# Editing a nanobody against a putative transcriptional regulator

The target was a putative transcriptional regulator from Gammaproteobacteria.

Target sequence: MDLGQRVARVKQQNIALKPKEFQLLLLLVQNQGRVFHRDELLNKIWGYEAFPSTRTVDNHILHLRQKLPSLNIETHRGVGYRLREEQK

Starting nanobody, numbered sequentially along the chain: EVQLVESGGGLVQPGGSLRLSCAASGYTVSSNVMGWYRQAPGKGREFVAAIFTSGLTAYADSVKGRFTISRDNSKNTVYLQMNSLRAEDTAVYYCAAWERGSIEPAYWGQGTQVTVSS

Predicted structure:
Amino acid sequence: MDLGQRVARVKQQNIALKPKEFQLLLLLVQNQGRVFHRDELLNKIWGYEAFPSTRTVDNHILHLRQKLPSLNIETHRGVGYRLREEQK
Amino acid sequence: EVQLVESGGGLVQPGGSLRLSCAASGYTVSSNVMGWYRQAPGKGREFVAAIFTSGLTAYADSVKGRFTISRDNSKNTVYLQMNSLRAEDTAVYYCAAWERGSIEPAYWGQGTQVTVSS
């Protein structure tokens, strides 16, 4: 299956994202292939907001996976997450 | 130089529809993330919708099911179709464009006023 075809199917759905979910997705999409540490994601997205834990990152990744199941968001155990580049 | 020019705003009754356009120059719509933000009086700018290079679209919860972002790459233009408009949608709507690697927009249009009046 072509990843571009899976993404096209998802884009036909009216997908709602909370502001931090959008920013997380944006960071991943603009840096496909890069592994982000959980602490890096926490700092880049939540920065100076009231001290959320890395569990906040994990929950947002969970929500992105649920909302956008065709995206290949990989877990790198003990490290963090990356979005695999679309195949073409 | 990058320029984003919005159009299509206006006064509309609740339940009505408007289509906003954002024509880009000096910036390739198909190769970048683009989106829409809005700012109501006395509030900060809030995310409305975005379209990614892959064609993936994303929306704020408050507009899901009512607004549709799209693009026409041959016209280098992004659109926001707004249906079932409500009073709380009243705001200045801004076209936004990103540079690679940034989570904040690098470029903004001048804004177009949308007023939903009962």
């Amino acid at each position: 299956m072509d990843l571009g075809q899976r993404v096209a199917r998802v884009k036909q759905q009216n997908i709602a994202l909370k502001p931090k979910e959008f920013q997380l997705l944006l960071l991943l999409v603009q840096n496909q292939g890069r592994v982000f540490h959980r602490d890096e994601l926490l700092n880049k997205i939540w920065g100076y907001e009231a001290f959320p834990s890395t569990r906040t990152v994990d929950n947002h990744i969970l929500h992105l996976r649920q909302k956008l199941p065709s995206l290949n968001i990989e877990t790198h155990r003990g490290v963090g997450y990356r979005l695999r580049e679309e195949q073409k | 130089e990058v320029q984003l020019v919005e159009s299509g705003g206006g006064l509309v009754q609740p339940g009505g529809s408007l289509r906003l356009s954002c024509a880009a120059s000096g910036y390739t719509v198909s190769s970048n993330v683009m989106g829409w933000y809005r700012q109501a009086p006395g509030k900060g700018r809030e995310f409305v919708a975005a379209i990614f290079t892959s064609g993936l679209t994303a929306y704020a919860d408050s507009v899901k099911g009512r607004f549709t972002i799209s693009r026409d790459n041959s016209k280098n233009t992004v659109y926001l179709q707004m249906n079932s408009l409500r009073a709380e949608d009243t705001a200045v709507y801004y076209c936004a464009a990103w540079e690679r690697g940034s989570i904040e927009p690098a470029y903004w249009g001048q804004g177009t006023q949308v007023t939903v009046s009962s």

All structures and effects described here came from prediction, not measurement, and real binding may differ.

## 1. E104R

In the starting nanobody, the first template, E104 of CDR3 only grazed target Q23. E104R reversed its charge and left predicted affinity about the same. The arginine found no lasting partner, suggesting that this position lay at the margin of the interface, and the edit was not kept.

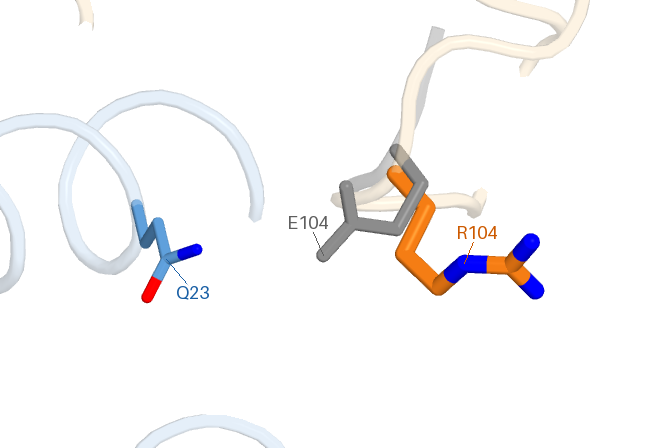
E104R beside target Q23, with the old side chain in gray, the new one in orange and the target in blue. Throughout, dashed lines are the polar contacts of just the one model drawn; the text goes by what most predictions agree on, which may be fewer bonds.

## 2. S54R and E104G

S54R replaced a CDR2 serine that brushed target K11 and E86, while E104G removed the side chain near target Q23. Computed binding went down. The nanobody could not be placed reliably, so no contacts showed whether the bulky arginine or the flexible glycine was responsible.

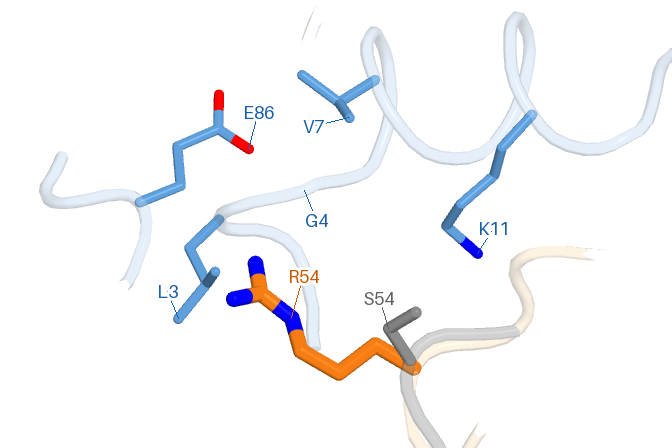
S54R with target L3, G4, V7, K11 and E86.

## 3. A58S, E99V and I103V

A58S changed a CDR2 alanine resting on target L17. In CDR3, E99V replaced a residue whose backbone hydrogen-bonded to target Q30, and I103V shortened a side chain lying against target L27. The calculation disfavored this design and left its binding mode uncertain. A hydroxyl beside one leucine and less carbon against another may have weakened hydrophobic packing, though the edits were not separated.

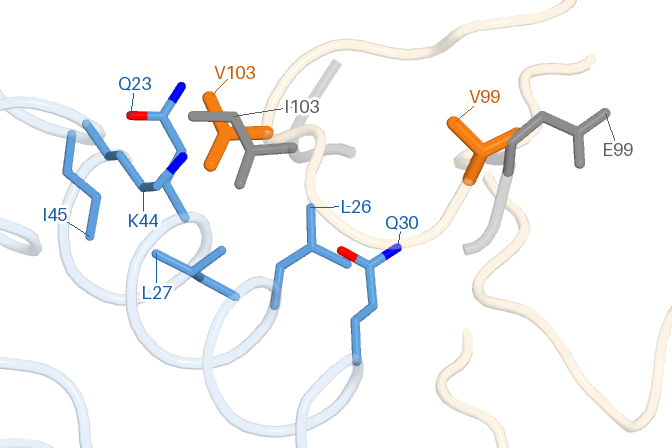
I103V and E99V near target Q23, L26, L27, Q30 and I45.

## 4. Y59I

Y59 in CDR2 leaned on target N14, and its backbone paired with that of target I15 and L17. With Y59I, predicted affinity rose sharply, and this design became the template. The isoleucine kept those contacts and also packed against target A16. Its β-branched side chain favors an extended backbone, so it probably suited pairing with the target strand while fitting closely against the small alanine.

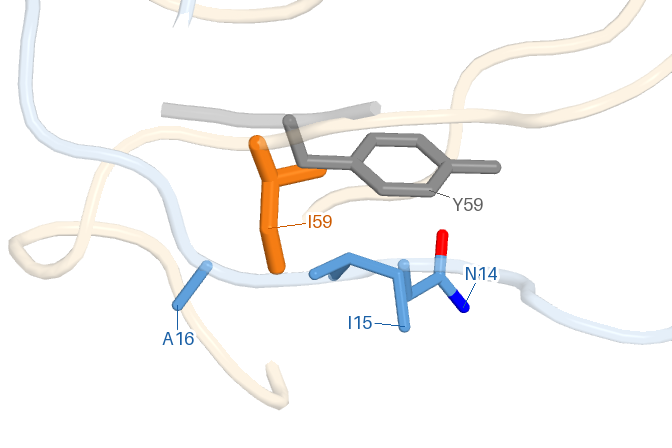
Y59I alongside target N14, I15 and A16.

## 5. I59Y, W98I and I103F

I59Y restored tyrosine where isoleucine had met target N14 and A16. In CDR3, W98I removed the indole covering target F22 and L26, and I103F enlarged a residue touching target L27 and I45. The result was expected to be a much weaker binder, with no well-defined placement. Undoing the previous gain was probably costly in itself, and reshaping the hydrophobic face of CDR3 may have added to the loss.

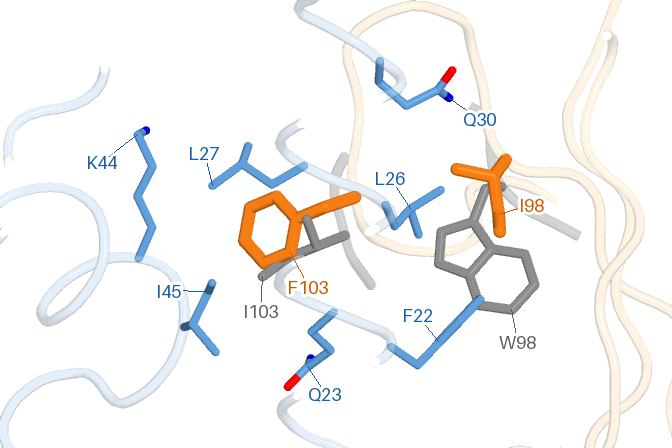
I103F and W98I among target F22, L26, L27 and I45.

## 6. S54T

S54T added a methyl group to a serine that, in this template, lightly touched target V10. The edit was computed to be unfavorable. The threonine made no persistent contact with the target, but losing so faint an interaction did not readily explain the decline.

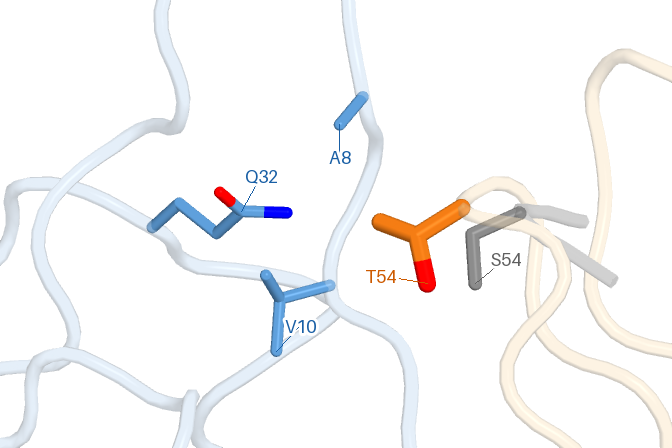
S54T with target A8, V10 and Q32.

## 7. L56I, A58D and I59Y

These edits all fell in CDR2. L56I changed a leucine skimming target V10, L25 and L68, A58D replaced the alanine on target L17, and I59Y removed the isoleucine on target N14 and A16. Predicted affinity fell steeply, and no dependable complex emerged. Beyond the cost of returning to tyrosine, the aspartate probably faced the penalty of shedding water beside a leucine that offered its charge no partner.

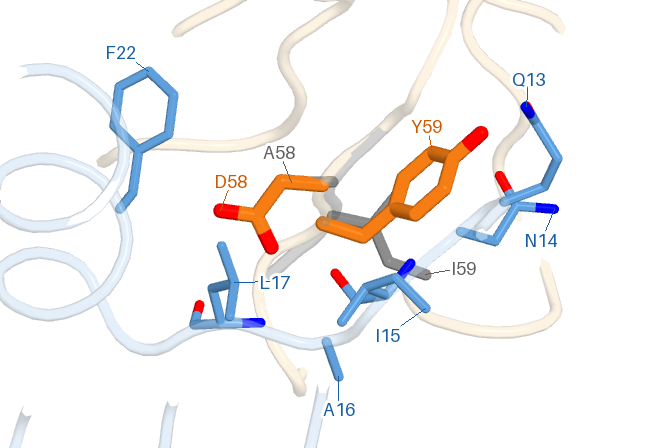
A58D and I59Y, overlaid on the template's pose, with target Q13 through L17 and F22.

## 8. A50M, L56M and G101D

A50M lengthened a CDR2 residue sitting against target F22. It came with L56M, at the loose contact with target V10, L25 and L68, and G101D, at a CDR3 glycine just reaching target Q30. The calculation strongly disfavored the combination. With the binding geometry unresolved, the cause remained open: methionine may have crowded target F22, or the loop may have needed the backbone freedom of glycine.

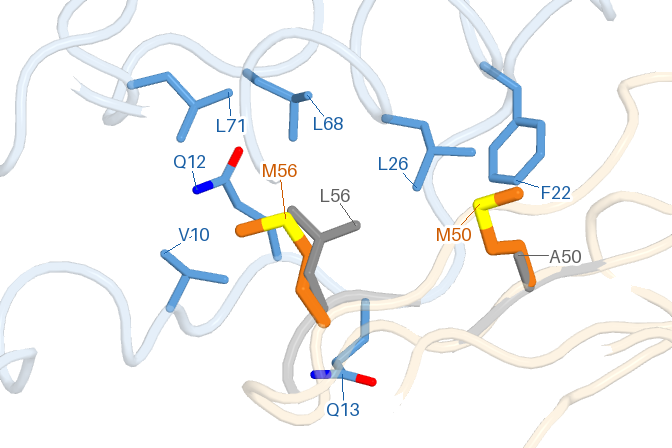
L56M and A50M, superimposed on the template's pose, near target V10, F22, L26, L68 and L71.

## 9. S54T and T57S

S54T, near target V10, was paired with T57S, at a CDR2 threonine that shared backbone hydrogen bonding with target I15. Computed binding dropped. S57 kept that pairing, extended it to target Q13, and both hydrogen-bonded to and packed against target N14, while T54 again lacked a stable partner. The added contacts apparently did not offset the penalty seen with S54T alone.

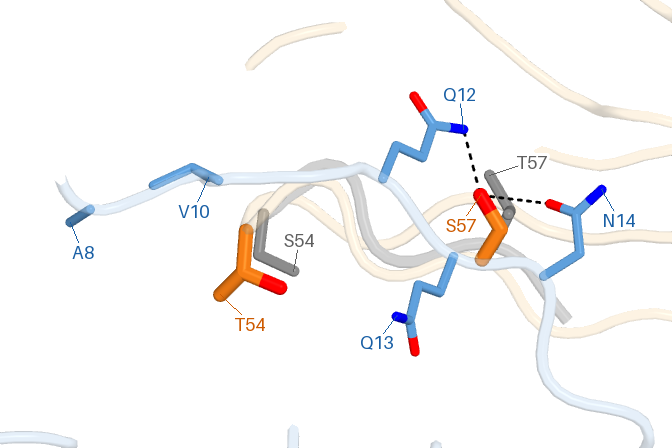
T57S and S54T with target A8, V10, Q12, Q13 and N14.

## 10. S54T and L56Q

Here the same S54T edit accompanied L56Q, which put an amide where leucine had loosely met target V10, L25 and L68. This design was expected to be a weaker binder than the template. Q56 hydrogen-bonded to the backbone of target Q13, and T54 stayed unengaged. Since S54T was already unfavorable alone, the result said little about the glutamine.

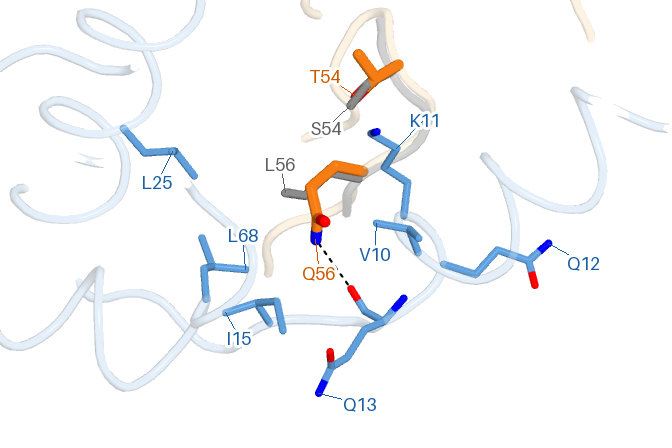
L56Q and S54T near target V10, Q13, L25 and L68.

## 11. V33T, L56Q and A58V

V33T introduced a hydroxyl at a CDR1 position that had packed against target L26. L56Q again replaced the lightly engaged leucine, and A58V enlarged the alanine on target L17. Computed binding went up, and all three edits entered the template.

T33 hydrogen-bonded to target Q30, Q56 lay against target L68, and V58 reached target F22 as well as L17. Elsewhere, the backbone of binder T57 gained a hydrogen bond to target Q13, and that of binder G101 bonded to target Q30 and N31, while binder I103 lost touch with target I45. Fuller hydrophobic packing and the new polar contacts were both plausible contributors, but no single edit could be credited.

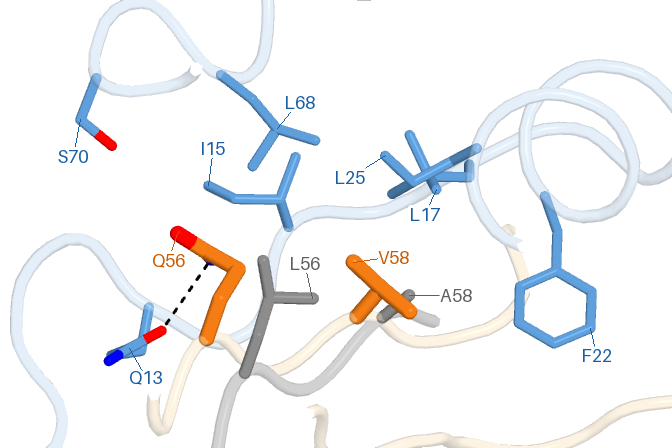
L56Q and A58V with target L17, F22, L25, L68 and S70.

## 12. T57S

T57 now touched target Q13 and hydrogen-bonded along target Q13, N14 and I15. T57S alone left computed binding essentially unchanged and was not carried forward. Serine preserved most of the network and packed against target N14, whose hydrogen bond to the framework backbone moved from binder F67 to I69. The methyl group seemed dispensable, as the backbone and hydroxyl could do most of the work.

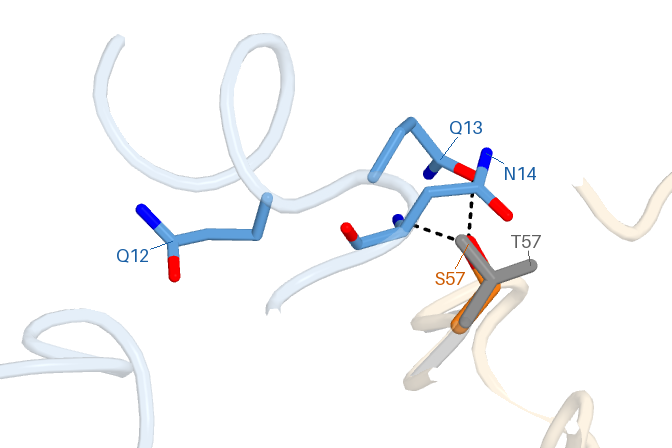
T57S beside target Q12, Q13 and N14.

## 13. V58W

V58W put a large aromatic ring where valine nestled against target L17 and F22. Predicted affinity fell a long way, and the nanobody no longer had a clear position on the target. The indole was probably too large for this space and may have pushed the neighboring paired backbones apart.

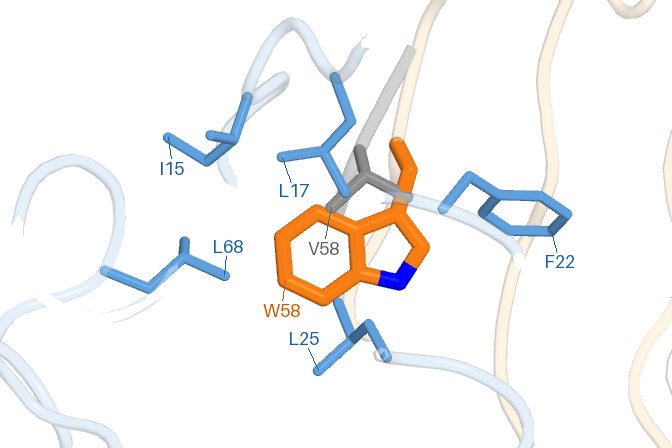
V58W amid target I15, L17, F22, L25 and L68.

## 14. V58Q

V58Q offered target L17 and F22 a flexible, polar side chain in place of the same valine. It was computed to be highly unfavorable, again without a trustworthy pose. Glutamine is longer than valine, and its amide would find few partners among these residues. Together with the tryptophan result, this suggested a site for something both compact and nonpolar.

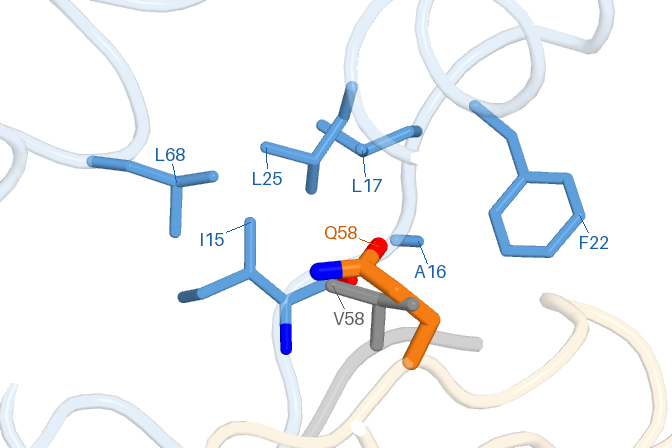
V58Q with target I15, A16, L17, F22, L25 and L68.

## 15. S54T and T57S

The edits of design 9, S54T and T57S, were now made on the template carrying T33, Q56 and V58. Here S54 had no consistent target contact, and T57 ran along target Q13 to I15. The calculation favored the pair, and this design became the template.

T54 packed against target L71, and its backbone hydrogen-bonded to target K11. S57 paired its backbone with target Q12, N14 and I15. Nearby, binder T53 gained a hydrogen bond to target Q32, and binder Q56 gained contact with target K11 and a hydrogen bond to S70, although binder F67 lost its bond to target N14.

T57S alone had been neutral, which pointed to T54 or to the two edits acting together. The edits of design 11 had probably seated CDR2 so that a previously costly threonine could reach a hydrophobic partner.

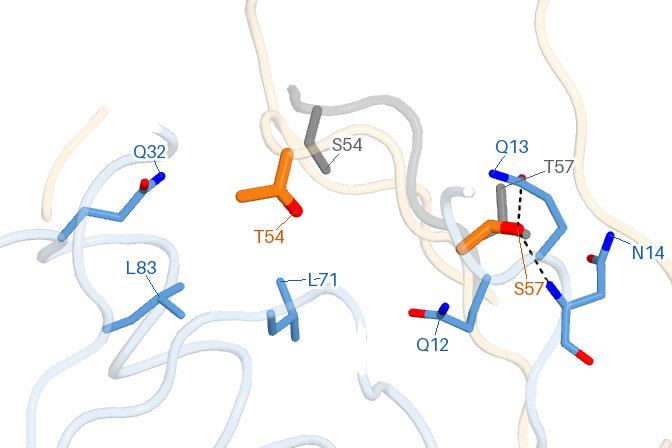
T57S and S54T with target Q12, Q13, N14, Q32, L71 and L83.

## 16. T33W and S102E

T33W and S102E changed residues that hydrogen-bonded to target Q30, T33 through its side chain and S102 of CDR3 through its backbone. The design was expected to be a far weaker binder, and its docking was uncertain. Tryptophan removed the hydroxyl and may have crowded the end of the target helix, though an effect of the new charge could not be excluded.

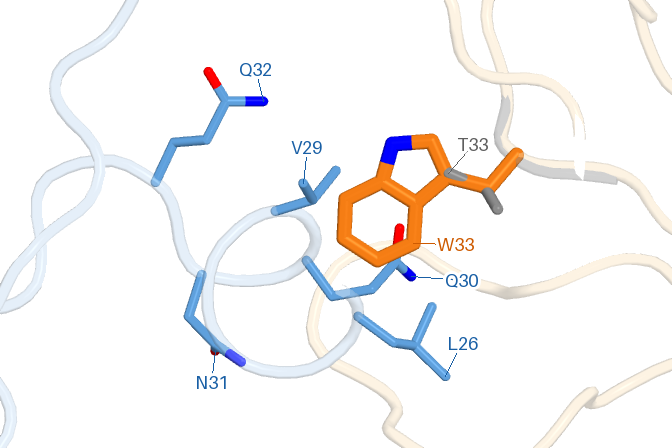
T33W, laid onto the template's pose, with target L26, V29, Q30, N31 and Q32.

## The final design and what the target wants

Design 15 was the best overall, carrying V33T, S54T, L56Q, T57S, A58V and Y59I. Its interface was confidently modelled, and it was expected to be a much stronger binder than the start.

Final sequence: EVQLVESGGGLVQPGGSLRLSCAASGYTVSSNTMGWYRQAPGKGREFVAAIFTTGQSVIADSVKGRFTISRDNSKNTVYLQMNSLRAEDTAVYYCAAWERGSIEPAYWGQGTQVTVSS

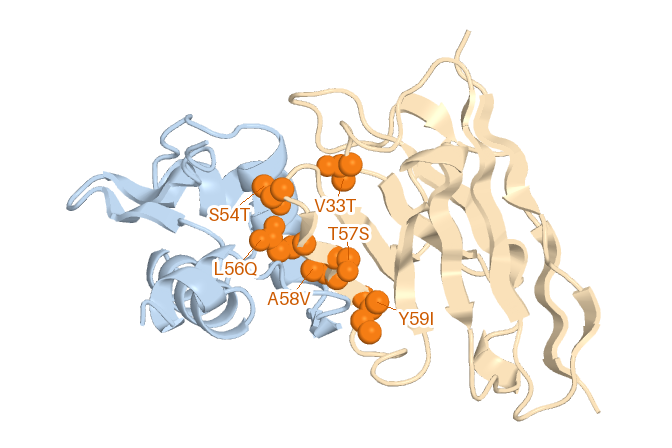
The final complex, with the target in pale blue, the binder in pale orange and side chains that differ from the start as orange spheres.

The predictions favored a binder that covered the target's hydrophobic helix face, formed by F22, L25, L26, L27 and V29. Aromatic F47, F52 and W98, small A50 and aliphatic I103 supplied that cover, although none was edited alone. At the end of the helix, target Q30 took hydrogen bonds from the small, polar T33 and the CDR3 backbone.

They also favored CDR2 backbone pairing along the target stretch from Q12 to L17. The clearest gain came from isoleucine in place of tyrosine at binder position 59. Position 58 suited a compact hydrophobe such as valine, 57 accepted serine or threonine, and glutamine at 56 offered both packing and hydrogen bonding. Threonine at 54 was favored only in the setting where it reached target L71.

The calculations argued most directly against a bulky or polar residue at binder position 58. Larger residues at 33 and 50, and replacement of W98, G101 or I103, also called for caution, though that evidence came only from combined edits.